The surface that this minibinder covered was a mixture of grease and charge: an exposed proline and leucine near the middle, a cluster of arginines to one side, a run of acidic side chains, and a hydrophobic stretch near the N-terminus. It belonged to a lambda repressor-like predicted transcriptional regulator from Curtobacterium.

Target sequence: MRWLRRVMWGGRYDDDDRRDQLERYIAACTELSRFLDLVGEASAEQARERADTAAQLVRNGWTRDDLRALGRPFRAPWPDGKARDAGAPGPRDVDDGDRLVAAVNDVALELRAIGR

Starting binder, 94 residues: SKEEAKELARELVNEVVREFAKEQGISLDDPEVEDMRLFVLMNMLDILEDEMEEEEEEEREYSLEELPRFLRRQIRPAIRLFLRLRRRFRRRRR

Predicted structure:
Amino acid sequence: MRWLRRVMWGGRYDDDDRRDQLERYIAACTELSRFLDLVGEASAEQARERADTAAQLVRNGWTRDDLRALGRPFRAPWPDGKARDAGAPGPRDVDDGDRLVAAVNDVALELRAIGR
Amino acid sequence: SKEEAKELARELVNEVVREFAKEQGISLDDPEVEDMRLFVLMNMLDILEDEMEEEEEEEREYSLEELPRFLRRQIRPAIRLFLRLRRRFRRRRR
């Protein structure tokens, strides 16, 4: 209640914060795309598209709507632990994949956050 | 149903935030736990709204069994964001 209201009215990311977020997003999406290529997942193309979009925003500027659209969660293409325990196919190093997806989604959520 | 999806989000957020508080040794009566819960819930509902709009614009897809898995993967990141913003906001008050 107390500090949340202050964040909503006075706290926000400035342009340097947003540029840092976009650079981190590019790096995370690029690393995820390399992993997805290595394990043969077609979603590598989506990860590359996200990195390309973020790079364009760094160069050309962004709006709030641009950041929100970029900040949609990336969906892991492999099943969760329950499905893997049942023998469902998935990448050999699922824990590495989950870590890389989580890294992308941590930044995606920052991109969605609004100070005002 | 949209209302069922929102109720699921509330339940999952409550569950994961309670687990986090226990892991950190934080009393569930601590007002910061309620602040965390509300912040995380607002983010989950915002994400859920976008996902439902996308499903309406596309062909019908089966997603009800995958929704709990999807939401669970977003809640811990939202907790981390809450803590990061709290730390950042406190520093402005030196």

The binder's second helix presented acidic residues to the target's Arg68, Arg72, Arg75 and Arg112. Its third helix lay against the target's Pro73 and Leu109 and offered arginines to the acidic side chains. Each design below was made from the best one so far, the incumbent. All structures and shifts in binding were computational predictions, and none was checked by experiment.

## Design 1: F70W

With F70W, in the third helix, the design was expected to be a much weaker binder. Phe70 had rested against the target's Pro73 and Arg75, whereas the tryptophan variant could not be placed reliably on the target. The larger ring may not have fitted beside that loop. The starting design remained the incumbent.

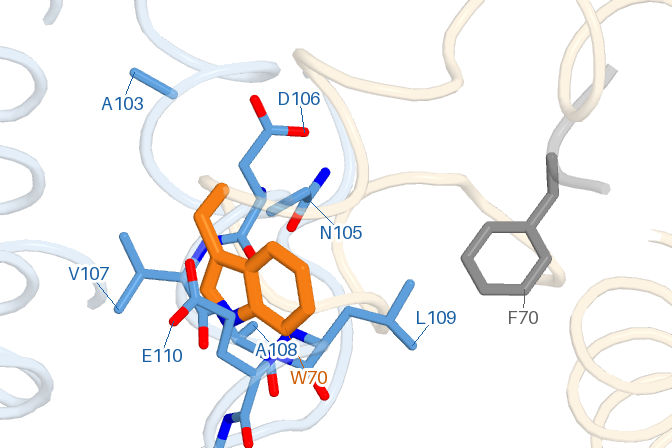
F70W laid onto the earlier design's pose, with the old side chain gray, the new one orange and target residues, including Asn105, Asp106 and Leu109, blue. Here and below, any dashes link polar atoms that lie close in one sampled model; a bond that most other predictions lack is treated as absent in the text.

## Design 2: A78I+R88V

The third-helix pair A78I+R88V was expected to make a weaker binder and was dropped. Ala78 had only grazed the target's Leu109, while Arg88 had leaned on the target's Tyr13 and formed a salt bridge with its Asp17. No trustworthy arrangement emerged for the variant. Crowding by isoleucine and loss of the charge pair were both plausible causes.

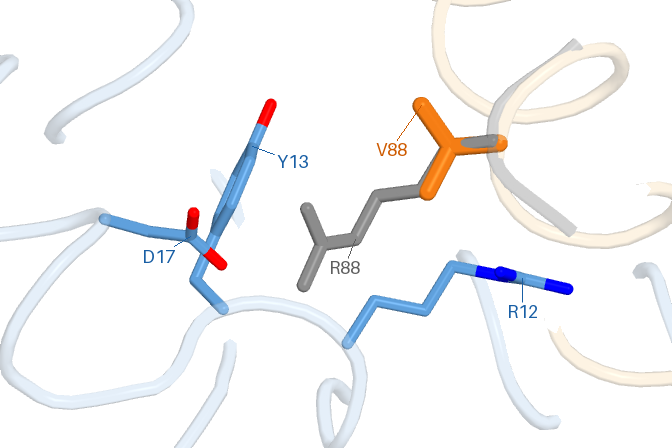
R88V with the target's Arg12, Tyr13 and Asp17.

## Design 3: D35A+P77R

D35A+P77R was expected to be a much stronger binder and became the incumbent. In the second helix, Asp35 had skimmed the target's Met1, Trp3 and Leu4, and alanine settled against Leu4. In the third, Pro77 had hardly reached the target, but arginine lay along its Asn105, Asp106 and Leu109 and formed a salt bridge with Asp106.

Both changes made chemical sense: one removed a charge from a greasy neighborhood, and the other replaced a helix-straining proline with a partner for an acid. Other contacts shifted too, with binder Arg69 gaining a salt bridge to target Asp80 and binder Arg73 losing one to target Asp98. Neither change could be credited alone.

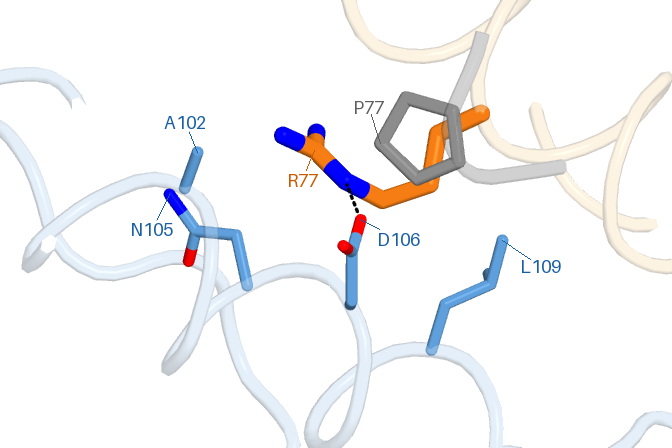
P77R with the target's Ala102, Asn105, Asp106 and Leu109.

## Design 4: D50S+Y62R

Predicted binding was about the same with D50S+Y62R, so the incumbent stayed. In the second helix, Asp50's salt bridges to the target's Arg68 and Arg112 gave way to a serine hydrogen bond with Arg112. In the binder's loop, Tyr62 had lain against the target's Arg75, and arginine found no lasting partner. The contacts did not explain why these losses were tolerated.

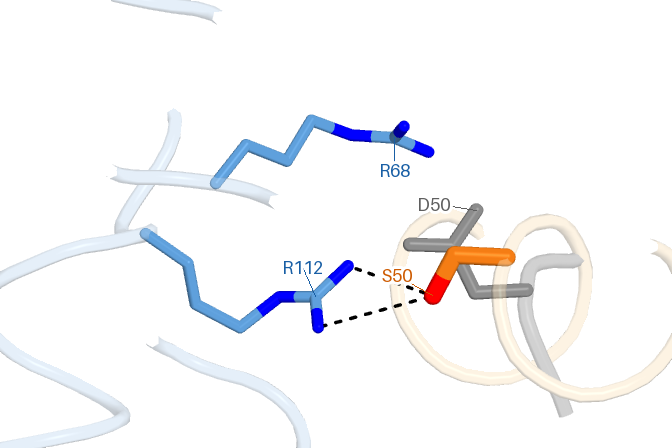
D50S with the target's Arg68 and Arg112.

## Design 5: F39Y

A weaker binder was expected from F39Y, in the second helix, and the change was not kept. Phe39 had nestled against the target's Val7 and Met8, but tyrosine retained only Val7. The sole difference was a hydroxyl group, which suggested that this nonpolar patch had little room or little use for a polar tip.

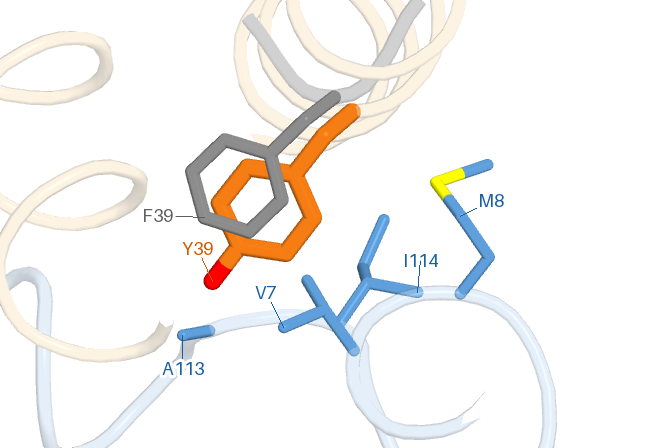
F39Y with the target's Val7, Met8, Ala113 and Ile114.

## Design 6: F39Y+R86Q

F39Y+R86Q was also expected to be a weaker binder than the incumbent. Here Tyr39 merely brushed the target's Met8, Ala113 and Ile114. In the third helix, Arg86 had rested on the target's Trp3, a contact that glutamine did not maintain. Since F39Y had been unfavorable alone, the cost of R86Q, if any, was unclear. Both were discarded.

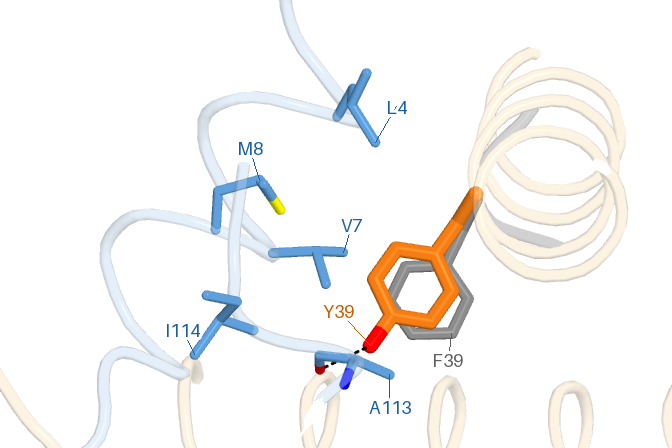
F39Y with the target's Leu4, Val7, Met8, Ala113 and Ile114.

## Design 7: F39Q+I47W

The second-helix changes F39Q+I47W were expected to give a much weaker binder and were rejected. Phe39 had met the target's Val7 and Met8, and Ile47 had sat against its Pro73 and Arg112. The variant had no dependable modelled position. A polar amide on a greasy patch, a bulky ring in an isoleucine's space, or both could have been responsible.

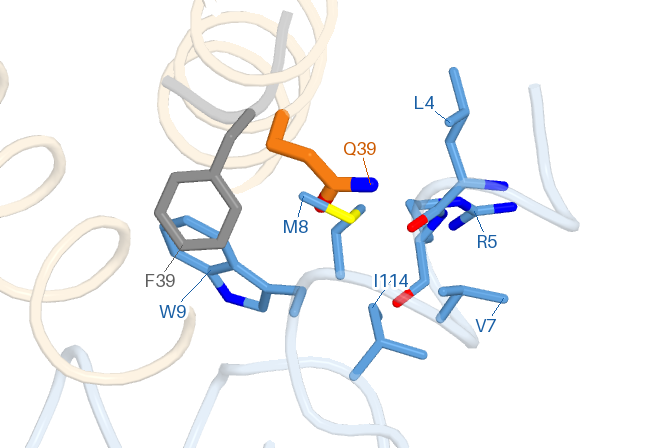
F39Q with target residues including Val7, Met8, Trp9 and Ile114.

## Design 8: Q74W

Q74W, in the third helix, was expected to be a stronger binder and took over as the incumbent. Gln74 had made only glancing contact with the target's Pro73. Tryptophan spread across that proline and reached the target's Asn105 and Leu109 as well. Its broad ring probably buried largely nonpolar surface that glutamine had left open, and as the only change it earned the credit.

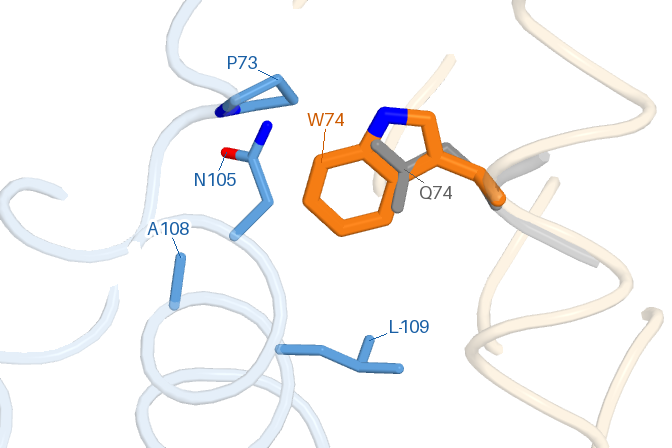
Q74W with the target's Pro73, Asn105, Ala108 and Leu109.

## Design 9: R73L+L81I

With R73L+L81I, both in the third helix, a weaker binder was expected, and the incumbent held. Binder Arg73 had by now paired with the target's Asp80, and leucine gave up that salt bridge. Ile81 touched the target's Leu109 and Glu110, as Leu81 had. The lost charge pair was the more visible explanation, although isoleucine's different branching may also have mattered.

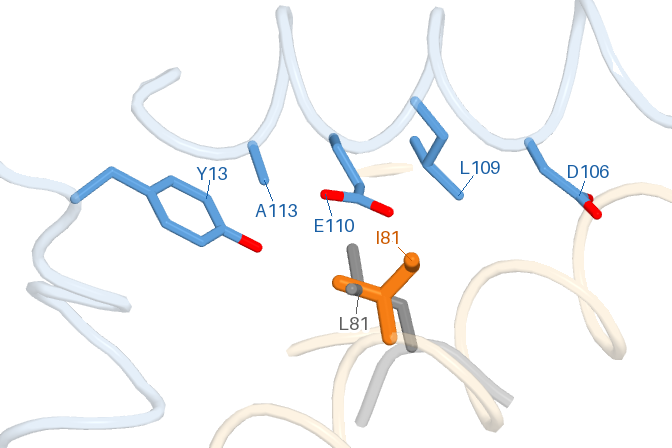
L81I with target residues including Tyr13, Leu109 and Glu110.

## Design 10: M42F+R93G

M42F+R93G was expected to bind about as well as the incumbent and was not adopted. In the second helix, Met42 had touched the target's Met8, while phenylalanine met its Trp9. Near the binder's C-terminus, glycine removed a positive charge from beside the target's Arg6, but binder Arg94 then came against that residue. The changes seemed to trade contacts for others of similar worth.

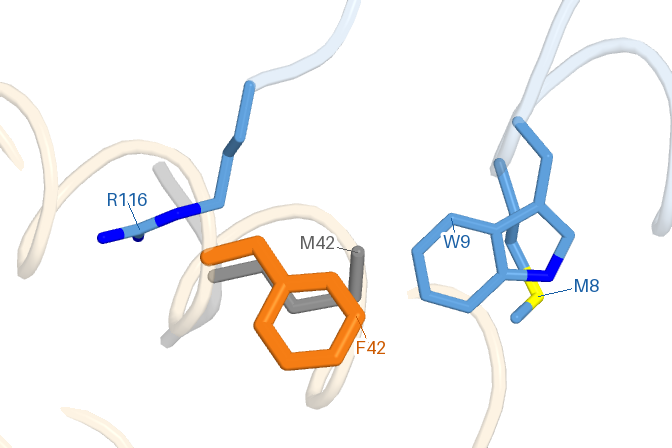
M42F with the target's Met8, Trp9 and Arg116.

## Design 11: P31E+L85I

A stronger binder was expected from P31E+L85I, which became the incumbent. Direct contacts actually thinned. In the second helix, Pro31 had rested on the target's Met1, which glutamate only grazed. In the third, Leu85 had met the target's Val7 and Tyr13, while isoleucine just brushed Tyr13.

Elsewhere, binder Met42 gained contact with target Trp9 and binder Asp46 with target Ile114, while binder Phe39 left target Val7. Removing a proline may have steadied the helix, or the binder may have seated itself differently, but the contacts offered no clear explanation.

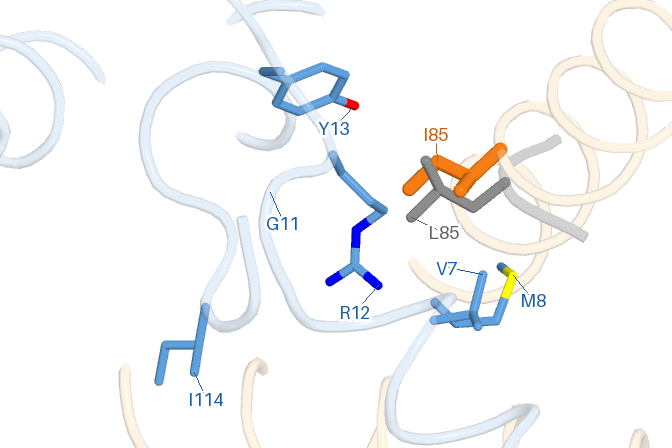
L85I with target residues including Val7, Tyr13 and Ile114.

## Design 12: F39M+Y62E

F39M+Y62E was expected to be a much weaker binder and was set aside. Binder position 39 touched the target only lightly before and after. Tyr62 had lain against the target's Arg75 and hydrogen-bonded to it, but glutamate did not hold on despite its complementary charge. The binder's Asn43 and Asp46 also lost their grip on the target's Ile114, including Asn43's hydrogen bond to its backbone. Since replacing Tyr62 had been tolerated in design 4, this indirect loss may have mattered more.

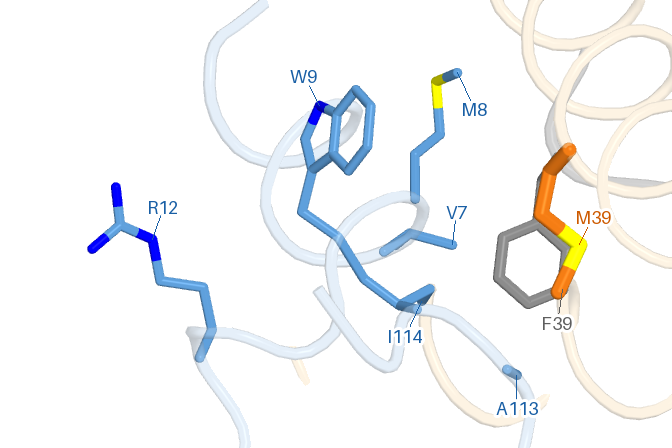
F39M with target residues including Met8, Ala113 and Ile114.

## Design 13: E54D

E54D, in the second helix, left expected binding essentially unchanged, and the incumbent kept its glutamate. The shorter aspartate preserved the salt bridge to the target's Arg72, and binder Asp50 gained a backbone hydrogen bond with that arginine. Charge appeared to count for more than reach here.

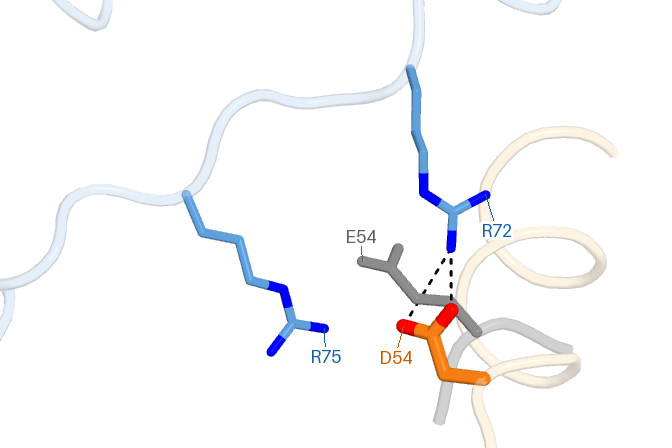
E54D with the target's Arg72 and Arg75.

## Design 14: L81Y+R84H

The third-helix pair L81Y+R84H was expected to make a much weaker binder and went no further. Tyr81 kept leucine's contacts with the target's Leu109 and Glu110, reached its Ala113 and hydrogen-bonded to its Tyr13. His84 lost arginine's salt bridge to target Glu110, though it also removed a positive charge near target Arg24. The binder's Asn43 and Asp46 again let go of target Ile114, perhaps because the larger ring pushed the surfaces apart.

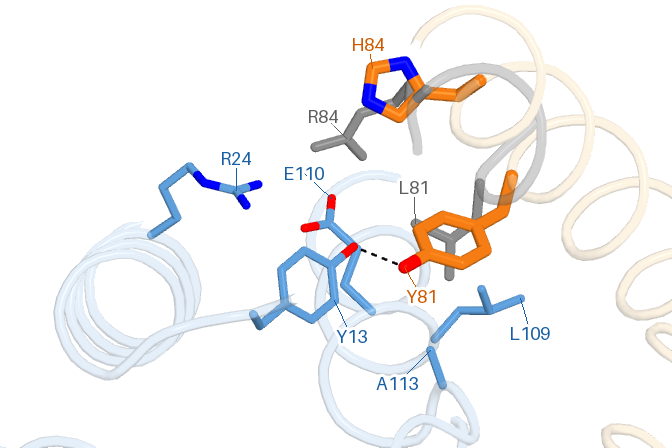
L81Y+R84H with the target's Tyr13, Arg24, Leu109, Glu110 and Ala113.

## Design 15: L81W

On its own, L81W was expected to give a much weaker binder, so leucine stayed. Tryptophan added the target's Tyr13 and Ala113 to the existing contacts with Leu109 and Glu110, yet the binder's Asn43 and Asp46 once more lost target Ile114. With binder Arg84 intact, this strengthened the inference that a large ring at position 81 gained local contact at the expense of the neighboring helix's fit.

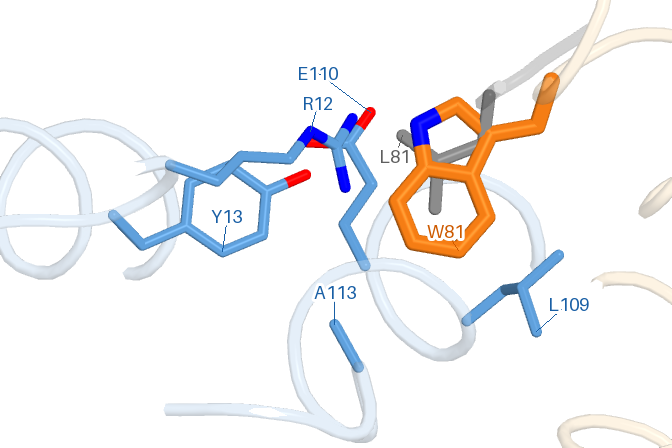
L81W with target residues including Tyr13, Leu109, Glu110 and Ala113.

## Design 16: L38I+F89Y

Neither a stronger nor a weaker binder was expected from L38I+F89Y, and the incumbent stood. In the second helix, Ile38 reached the target's Leu4, where leucine had had no regular partner. In the third, the change from Phe89 to tyrosine exchanged the target's Val7 for its Arg6 and Gly10. The binder also gained contact with target Trp3, but its Met42 lost target Trp9, so the shifts may have cancelled out.

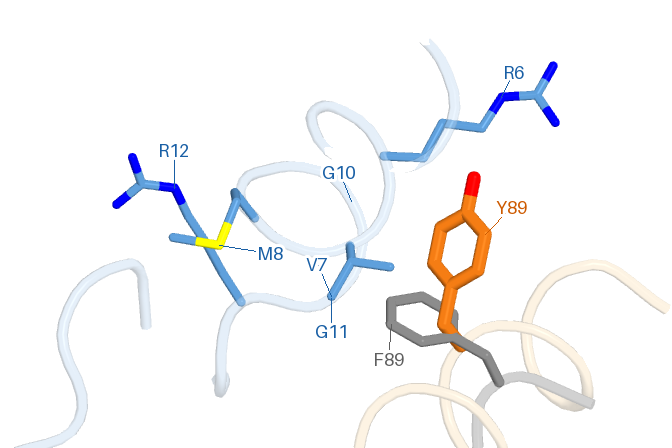
F89Y with target residues including Arg6, Val7 and Gly10.

## Design 17: E55L+R93H

E55L+R93H was expected to be a comparable binder and was not carried forward. In the second helix, Glu55 had made no lasting contact, and leucine only skimmed the target's Arg75. Binder position 93 engaged the target with neither side chain. Target Arg75 exchanged its contacts with binder Tyr62 for a salt bridge with binder Glu58, apparently an even trade.

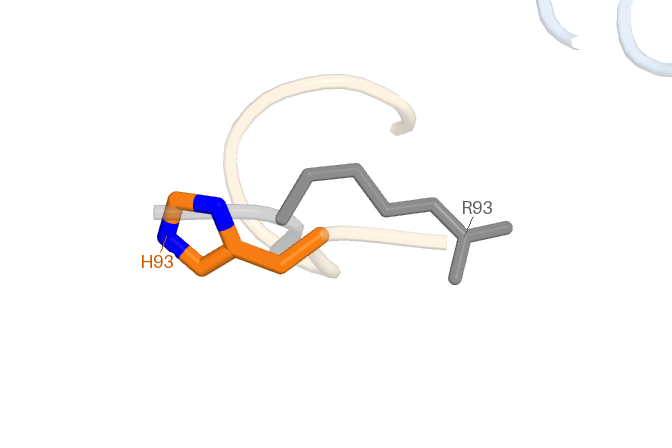
R93H, with no target residue near enough to be drawn.

## What the target wanted

The best design overall was design 11, which carried P31E+D35A+Q74W+P77R+L85I and was expected to be a much stronger binder than the start.

Final binder: SKEEAKELARELVNEVVREFAKEQGISLDDEEVEAMRLFVLMNMLDILEDEMEEEEEEEREYSLEELPRFLRRWIRRAIRLFLRIRRRFRRRRR

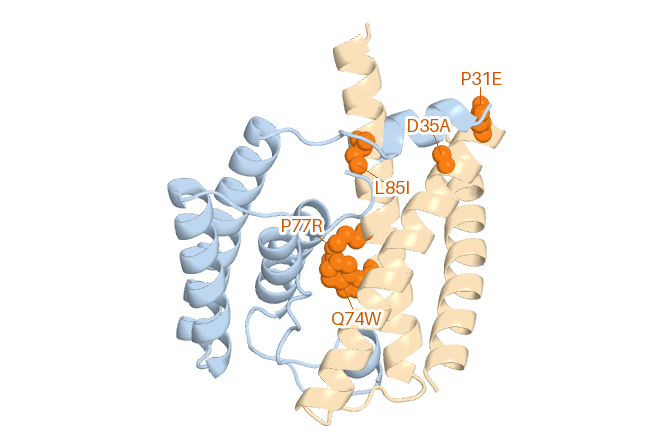
The whole final complex, with the target pale blue, the binder pale orange and the side chains changed from the start as orange spheres.

The predictions favored a well-fitted hydrophobic center with complementary charges around it. In the center, binder Trp74 covered the target's Pro73, Asn105 and Leu109, with a medium-sized Leu81 against its Leu109 and Glu110. Along the third helix, the binder's Arg69 and Arg73 paired with target Asp80, its Arg77 and Arg80 with target Asp106, its Arg84 with target Glu110, and its Arg88 with target Asp17.

On the second helix, the binder's acidic Asp46, Asp50, Glu51 and Glu54 faced the target's arginines, although aspartate served equally at 54 and a design with serine at 50 held level. The binder's Met42, Asn43 and Asp46 gathered around target Ile114, and every design that lost Asn43's hydrogen bond there was predicted to bind much more weakly.

The predictions argued against tryptophan at binder position 70, large rings at 81 and tyrosine in place of Phe39. Designs that removed binder Arg73, Arg84 or Arg88 also fared worse, though always alongside another change. Extra bulk was favored at position 74, where it appeared to fill open space, and disfavored where it seemed to disturb a fit already in place.